# Nanobody design against a DUF3144 domain-containing protein

The target is the DUF3144 domain-containing protein from Oceanospirillaceae. No binding measurement stands behind what follows; the structures and the outcomes alike are computed predictions.

Target sequence: MSTDENLFDEAFVEATNRLIEIANEMGAKYGDHKMGVAFIYAAARYNAYIAAGSVTDADELAGKRDKAVEYFTDRFRQLYDGNLQDYIANFDEYMGAAAEEEATAETAH

Starting nanobody, with both chains numbered sequentially: QVQLVESGGGLVQPGGSLRLSCAASGFVNSIFIWSWVRQAPGEGFEWVSSIVARSLIYDGDSAKGRFTTSRDDAKNTLYLQMSNLQPEDTGVYYCATFTRTGQLLSRISWGQGTQVTVSS

A model of the two together, with the target as the first chain:
């Protein structure tokens, strides 16, 4: 929809933070790898639902299939790459604190 | 914590160009969403553009075709290059950011704004 609405606002941040918090809870319970795969599946499924909601029937959706896949994968690639670059730039801060917490727990055992 | 200071605003004639700058200081490596937002006199806030994840640019309708958003990581500065300015572009231009605090995003941080006035 052509609007002036800000996609990246407080509501967007609240939504992303809550989803990550849920993923952390599930990762702690079921394993980080399984949760990572589940999260990718959920993202793909929900965005397919969004794409389906933009058309009136299956033939119209089928006609848009290749373009929809290209759009989603291109956007996901850029977001994922940007998040990896953030972890690279802040690696010791993000993972050093986590490693220190884990190392402290090990030395306390 | 990130501090934001906008500059580059001023008076310009219709059709003119300006480049706005938003200098960031403090914990700048954690900036994840970095946006331009403007407020015309007597109006609410209007989103202009964002850079997400360092390189993914999203433009609002007012920016498409006329404004270019970029960042310079060496200078920790966000830019808004505006061209073909019209009186409707008059307003205070703010930059705003959401930073990463580990896996989560912070609450919004705002700059003080810079005035852009487009009139003959």
């Amino acid at each position: 929809m052509s609007t002036d609405e800000n996609l990246f606002d407080e509501a967007f941040v609240e939504a992303t933070n809550r989803l990550i918090e849920i993923a952390n809870e599930m990762g702690a319970k079921y394993g980080d790898h399984k949760m990572g795969v589940a999260f990718i599946y959920a993202a793909a499924r929900y965005n397919a639902y969004i794409a389906a909601g933009s058309v009136t029937d299956a033939d119209e959706l089928a006609g848009k299939r290749d373009k929809a896949v290209e759009y989603f994968t291109d956007r996901f690639r850029q977001l994922y790459d940007g998040n990896l670059q953030d972890y690279i730039a802040n690696f010791d801060e993000y993972m050093g604190a986590a490693a220190e917490e884990e190392a402290t727990a090990e030395t306390a055992h | 914590q990130v501090q934001l200071v906008e500059s580059g605003g001023g008076l310009v004639q219709p059709g003119g160009s300006l480049r706005l700058s938003c200098a960031a200081s403090g914990f700048v490596n954690s900036i994840f969403i970095w946006s331009w937002v403007r407020q015309a006199p007597g109006e609410g806030f209007e989103w202009v553009s964002s850079i997400v994840a360092r390189s993914l640019i999203y433009d609002g309708d007012s920016a498409k075709g006329r404004f270019t958003t970029s960042r310079d990581d060496a200078k920790n500065t966000l830019y808004l290059q505006m061209s073909n300015l019209q009186p409707e572009d008059t307003g205070v231009y703010y930059c705003a950011t959401f930073t990463r605090t580990g896996q989560l995003l912070s609450r919004i941080s705002w700059g003080q704004g810079t005035q852009v006035t487009v009139s003959s």

## L105->I

The first substitution was in CDR3 of the starting design. L105 packed against the target's V13, and its backbone hydrogen-bonded to the target's N17.

For the L105->I variant, binding to the target was predicted to deteriorate, so the starting design remained the parent. The model gave I105 no clear placement against the target. Leucine and isoleucine are equally greasy and equal in size, so the likely problem was shape: isoleucine branches closer to the backbone.

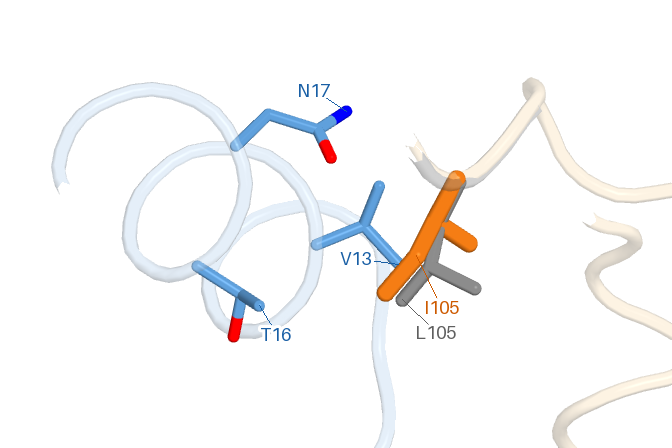
In the L105->I close-up, the old side chain is gray, the new one orange, and the target's V13, T16 and N17 blue. In every panel, a dashed line is a polar contact in that particular model; the description keeps to bonds found in a majority of the models.

## R100->G with L104->Y

Both substitutions were in CDR3. In the parent, R100 formed a salt bridge with the target's D86, while L104 packed on the target's N17, I20 and E21.

With R100->G and L104->Y, this binder was predicted to grip the target better, and it became the new parent. Y104 kept all of leucine's contacts and added a hydrogen bond to the target's N24. G100 lost the salt bridge, but its backbone hydrogen-bonded to the target's Y94. Elsewhere, the binder's F32 gained packing on G82, and its R107 lost a salt bridge with E10. Tyrosine probably helped by pairing a ring with a polar hydroxyl, though the two changes were never separated.

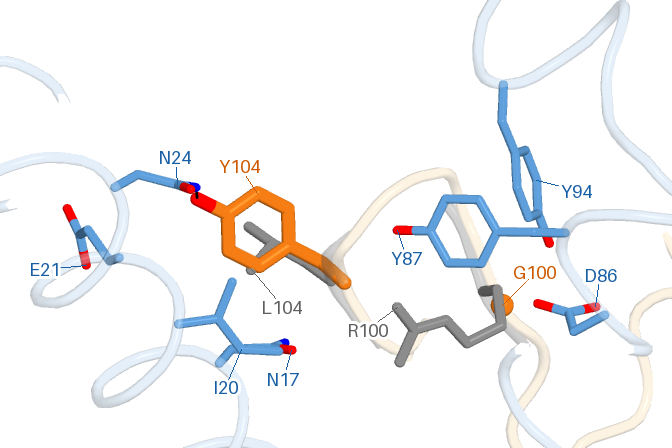
Close-up of R100->G and L104->Y with the target's N17, I20, E21, N24, D86, Y87 and Y94.

## Y58->A

Y58, in CDR2, packed on the target's L7 and F8.

The Y58->A variant's predicted affinity stayed about level with the parent's, and the parent was kept. A58 still touched F8 but no longer reached L7, and the neighboring S50 lost its own packing on F8. Less contact at no predicted cost is not something these contacts explain.

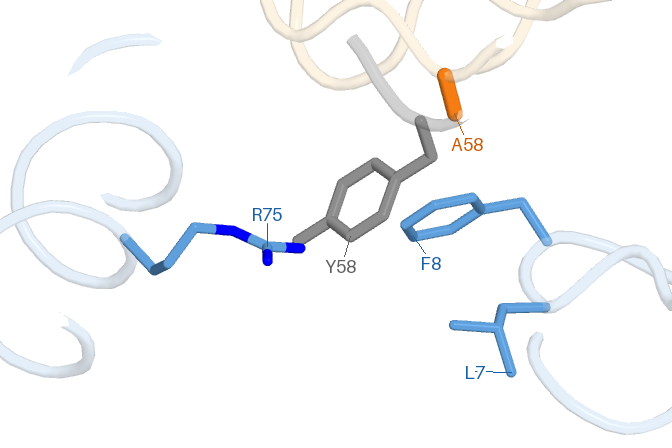
Close-up of Y58->A with the target's L7, F8 and R75.

## V52->N with L105->I

V52, in CDR2, packed on the target's F8. L105 packed on V13 and T16, with its backbone hydrogen-bonded to N17.

The predicted binding outlook for V52->N with L105->I was negative, and the parent stood. Neither new residue settled into a clear position. L105->I had already looked unfavorable alone in the starting design, so it may account for the loss here too. Polar asparagine is also a doubtful partner for greasy F8, but this design cannot show whether it did harm.

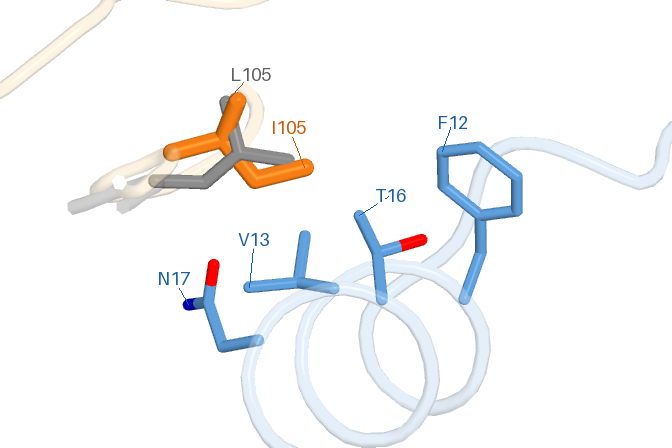
Close-up of L105->I, from the design that also carried V52->N, with the target's F12, V13, T16 and N17.

## S50->P with Y104->N

S50, in CDR2, packed on the target's F8. Y104 packed on N17, I20 and E21 and hydrogen-bonded to N24.

Here S50->P and Y104->N were predicted to lower binding by a large margin, and the parent was retained. The model placed neither P50 nor N104 clearly. Asparagine is polar but has no ring to cover I20, a likely part of the loss; rigid proline may have contributed as well, and the pair leaves their shares unknown.

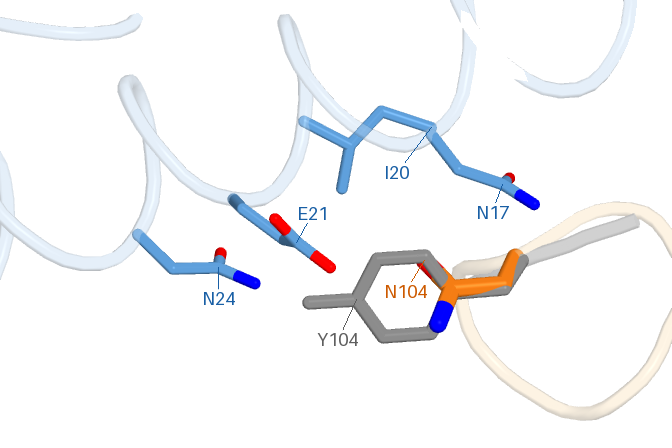
Close-up of Y104->N, from the design that also carried S50->P, with the target's N17, I20, E21 and N24.

## F32->W

F32, in CDR1, packed on the target's G82, N83 and D86.

Should F32->W be adopted, the target would be held about equally tightly, according to the prediction. The parent was therefore unchanged. W32 kept N83 and D86 and gained a hydrogen bond to D86, but gave up G82. The binder's L105 picked up F12, while G100 lost its backbone hydrogen bond to Y94. These gains and losses may simply have offset one another.

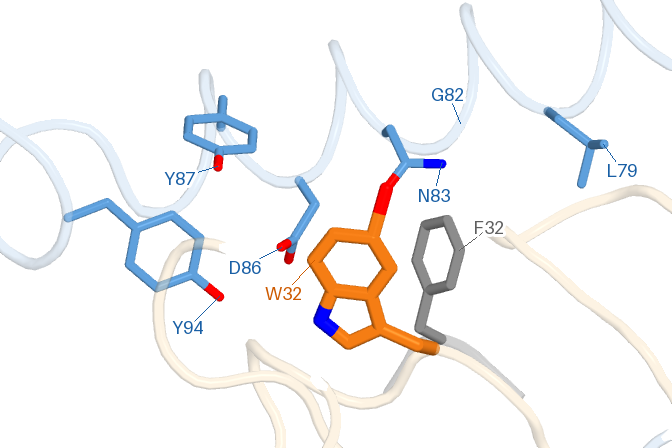
Close-up of F32->W with the target's L79, G82, N83, D86, Y87 and Y94.

## N29->F with Y104->L

N29, in CDR1, made a backbone hydrogen bond to the target's N90. Y104 packed on N17, I20 and E21 and hydrogen-bonded to N24.

For the N29->F and Y104->L variant, binding to the target was predicted to deteriorate, and the parent was kept. F29 only grazed D86. L104 still packed on N17 and I20, but lost E21 and the hydrogen bond to N24. A leucine side chain cannot form hydrogen bonds, which probably mattered beside N24, although the change at 29 clouds the comparison.

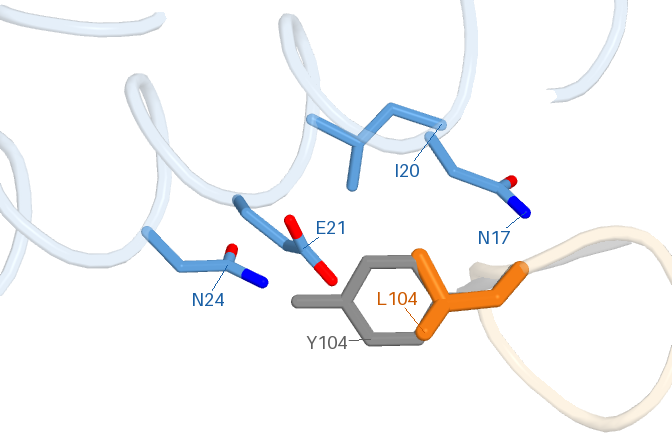
Close-up of Y104->L, from the design that also carried N29->F, with the target's N17, I20, E21 and N24.

## N29->S with Q103->N

N29 again contributed its backbone hydrogen bond to the target's N90. Q103, in CDR3, packed on I20 and hydrogen-bonded to N24.

With N29->S and Q103->N, this binder was predicted to grip the target worse, and the parent stayed in place. S29 kept the backbone bond and added a side-chain hydrogen bond to N90. The binder's R107 also regained its salt bridge with E10. N103 held on to N24 but lost I20, perhaps because asparagine is one carbon shorter than glutamine.

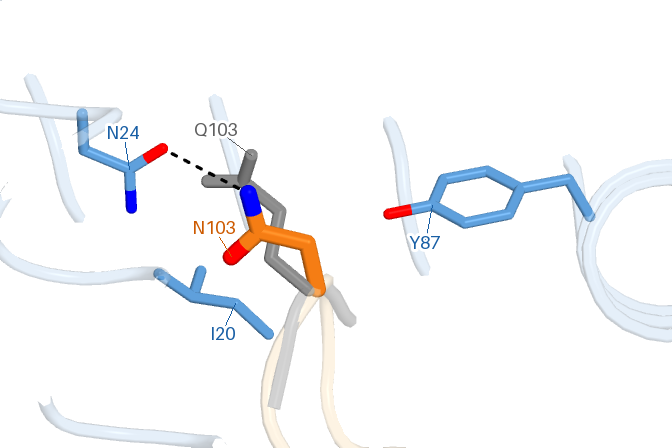
Close-up of Q103->N, from the design that also carried N29->S, with the target's I20, N24 and Y87.

## Y58->W with F98->I

Y58 packed on the target's L7 and F8. F98, in CDR3, packed on F8, D9 and V13.

The Y58->W and F98->I variant's predicted affinity rose far above the parent's, and this design became the new parent. W58 kept L7 and F8 and added R75, while I98 kept F8 and V13 but dropped D9. Elsewhere in the binder, W47 gained a backbone-to-backbone hydrogen bond with D4, L105 packed on F12, and I108 packed on D9. Tryptophan's larger aromatic surface plausibly covered more of the target, but the gain belongs to the pair.

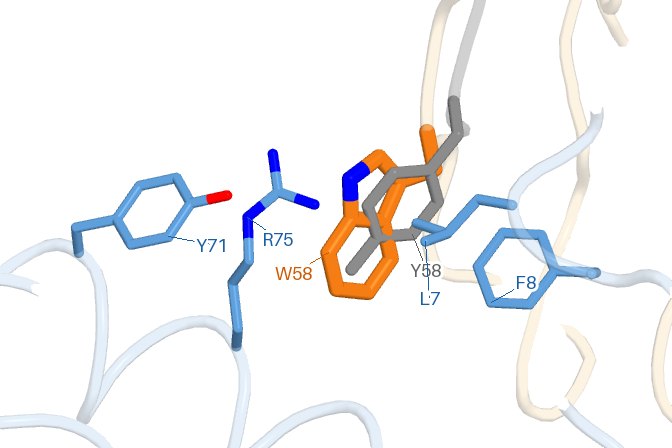
Close-up of Y58->W, from the design that also carried F98->I, with the target's L7, F8, Y71 and R75.

## N29->S

In this parent, N29 made only slight contact with the target's D86 and N90.

The predicted binding outlook for N29->S was neutral, so the parent carried on. S29 formed a hydrogen bond to N90, but the binder's W47 lost its backbone bond with D4. One polar contact was probably traded for another.

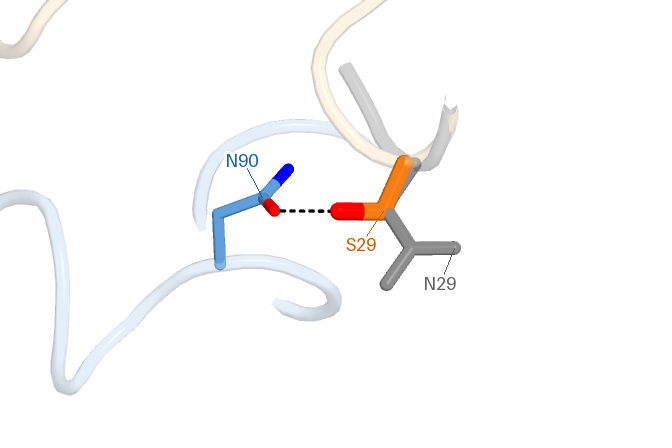
Close-up of N29->S with the target's N90.

## T101->Y

T101, in CDR3, made only slight contact with the target's Y94.

Here T101->Y was predicted to keep binding steady, and the parent was not replaced. Y101 touched Y94 just as lightly. The larger aromatic side chain evidently found little extra surface to cover in the model.

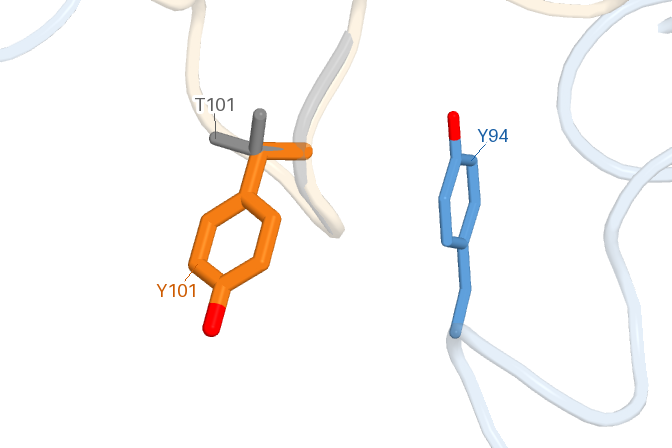
Close-up of T101->Y with the target's Y94.

## S35->G with S55->Y

S35, in CDR1, lightly touched the target's F8. S55, in CDR2, lightly touched Q78.

Should S35->G and S55->Y be adopted, the target would be held more weakly, according to the prediction, and the parent was kept. Y55 packed on Q85, and G35 still touched F8 lightly. The binder's V37, R54 and W58 gained packing on F8, D86 and L79 respectively, and E46 no longer sat near like-charged D4. Against that, W47 lost its backbone bond with D4 and its packing on L7. The contacts do not clearly explain the result.

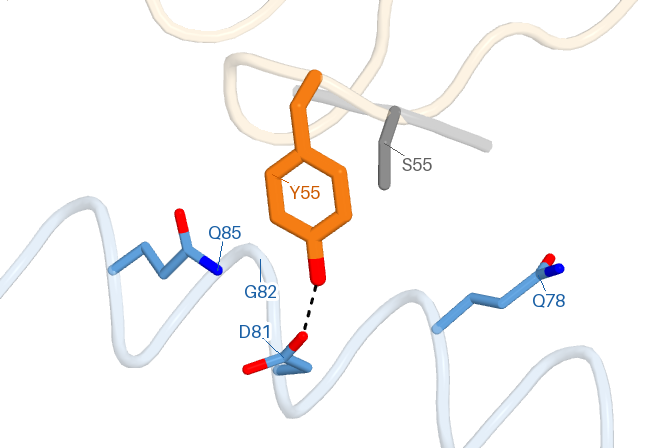
Close-up of S55->Y, from the design that also carried S35->G, with the target's Q78, D81, G82 and Q85.

## W58->H with Y104->F

W58 packed on the target's L7, F8 and R75. Y104 packed on N17, I20 and E21 and hydrogen-bonded to N24.

For the W58->H and Y104->F variant, binding to the target was predicted to deteriorate sharply, and the parent stood. H58 made no lasting contact. F104 packed on I20 and N24, but lost N17, E21 and the hydrogen bond. The binder's W47 and A53 also lost contacts, with D4 and G82, while E46 moved away from like-charged D4. Histidine's smaller, more polar ring and phenylalanine's missing hydroxyl are both plausible causes, not separable here.

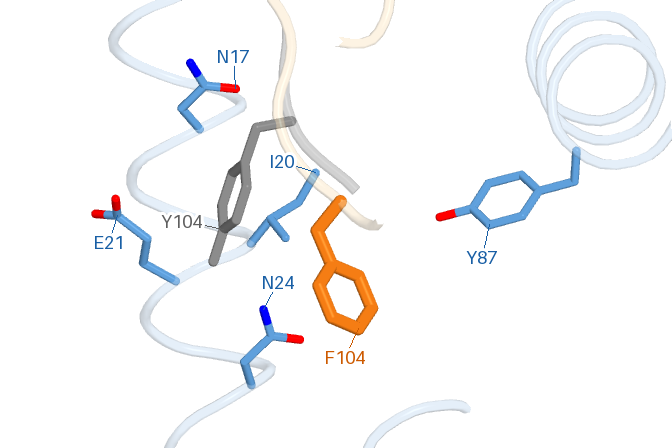
Close-up of Y104->F, from the design that also carried W58->H, with the target's N17, I20, E21, N24 and Y87.

## Y104->E

This substitution changed Y104 alone, with the same contacts to the target's N17, I20, E21 and N24.

With Y104->E, this binder was predicted to grip the target worse, and the parent was retained. E104 packed only on N17, and the binder's W47 lost its backbone bond with D4. Glutamate has no ring to cover I20 and brings negative charge near E21, a likely mismatch.

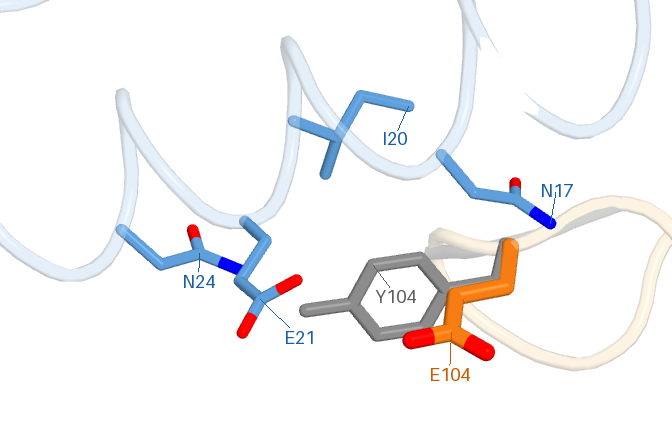
Close-up of Y104->E with the target's N17, I20, E21 and N24.

## F27->M

F27, in CDR1, packed on the target's E93.

The F27->M variant's predicted affinity stayed about level with the parent's, and the parent was unchanged. M27 made no lasting contact, while the binder's R54 gained packing on D86. The lost contact with E93 was probably worth little.

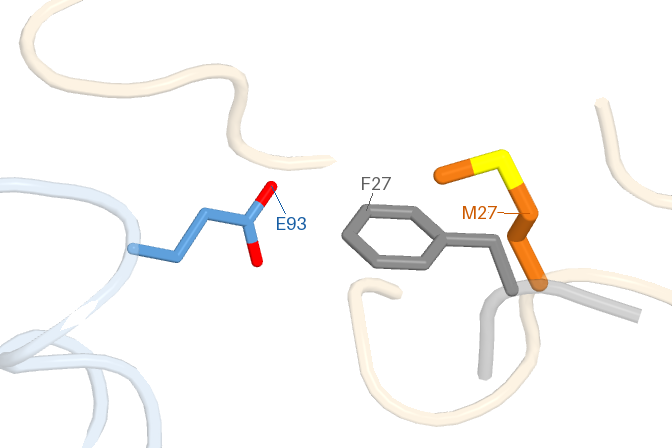
Close-up of F27->M with the target's E93.

## F32->M

F32 packed on the target's G82, N83 and D86.

The predicted binding outlook for F32->M was positive, and this design replaced the parent. M32 kept N83 and D86 but released G82, which the binder's R54 now packed against, along with Q85. The binder's S30 gained a hydrogen bond to D86. Methionine's slim, flexible side chain may have left room for these neighbors.

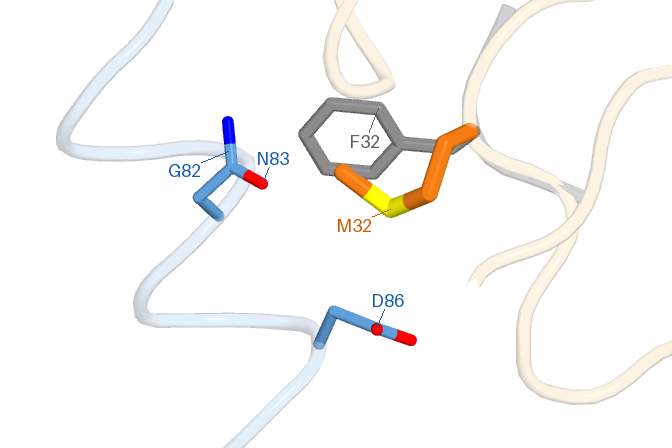
Close-up of F32->M with the target's G82, N83 and D86.

## The final design

The best design overall combined R100->G, L104->Y, Y58->W, F98->I and F32->M, and was predicted to bind far better than the starting nanobody.

Final sequence: QVQLVESGGGLVQPGGSLRLSCAASGFVNSIMIWSWVRQAPGEGFEWVSSIVARSLIWDGDSAKGRFTTSRDDAKNTLYLQMSNLQPEDTGVYYCATITGTGQYLSRISWGQGTQVTVSS

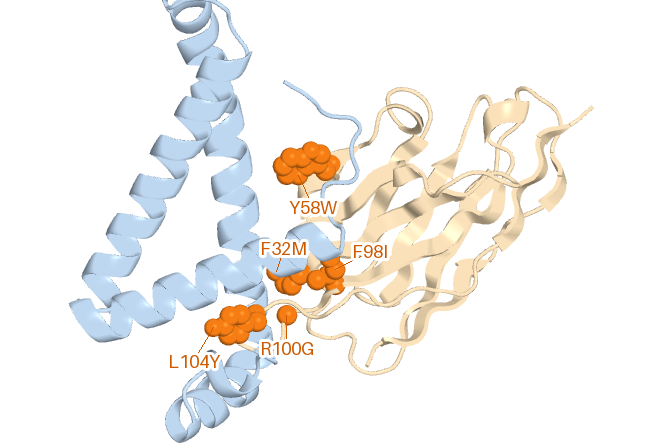
The whole final complex, with the target pale blue, the binder pale orange, and the side chains that differ from the start shown as orange spheres.

## What this target wants from a binder

The predictions favor a greasy binder surface with well-placed polar groups. Position 104 is the clearest case: tyrosine packs on N17, I20 and E21 while hydrogen-bonding to N24. Glutamate looked worse alone; leucine, asparagine and phenylalanine looked worse in pairs. At 105, keep leucine and avoid isoleucine.

At 58, tryptophan is favored over L7, F8 and R75, though its gain came jointly with isoleucine at 98. Alanine matched tyrosine there, so contact alone is an imperfect guide; histidine is a risk, tested only alongside a change at 104. At 32, methionine is favored, with phenylalanine and tryptophan about equal behind it.

More tentatively, keep glutamine at 103 for I20 and N24, and serine at 50 and valine at 52 beside F8. Glycine at 100 is supported only together with tyrosine at 104. Positions 27, 29 and 101 tolerated the single changes tried, so they offer less leverage.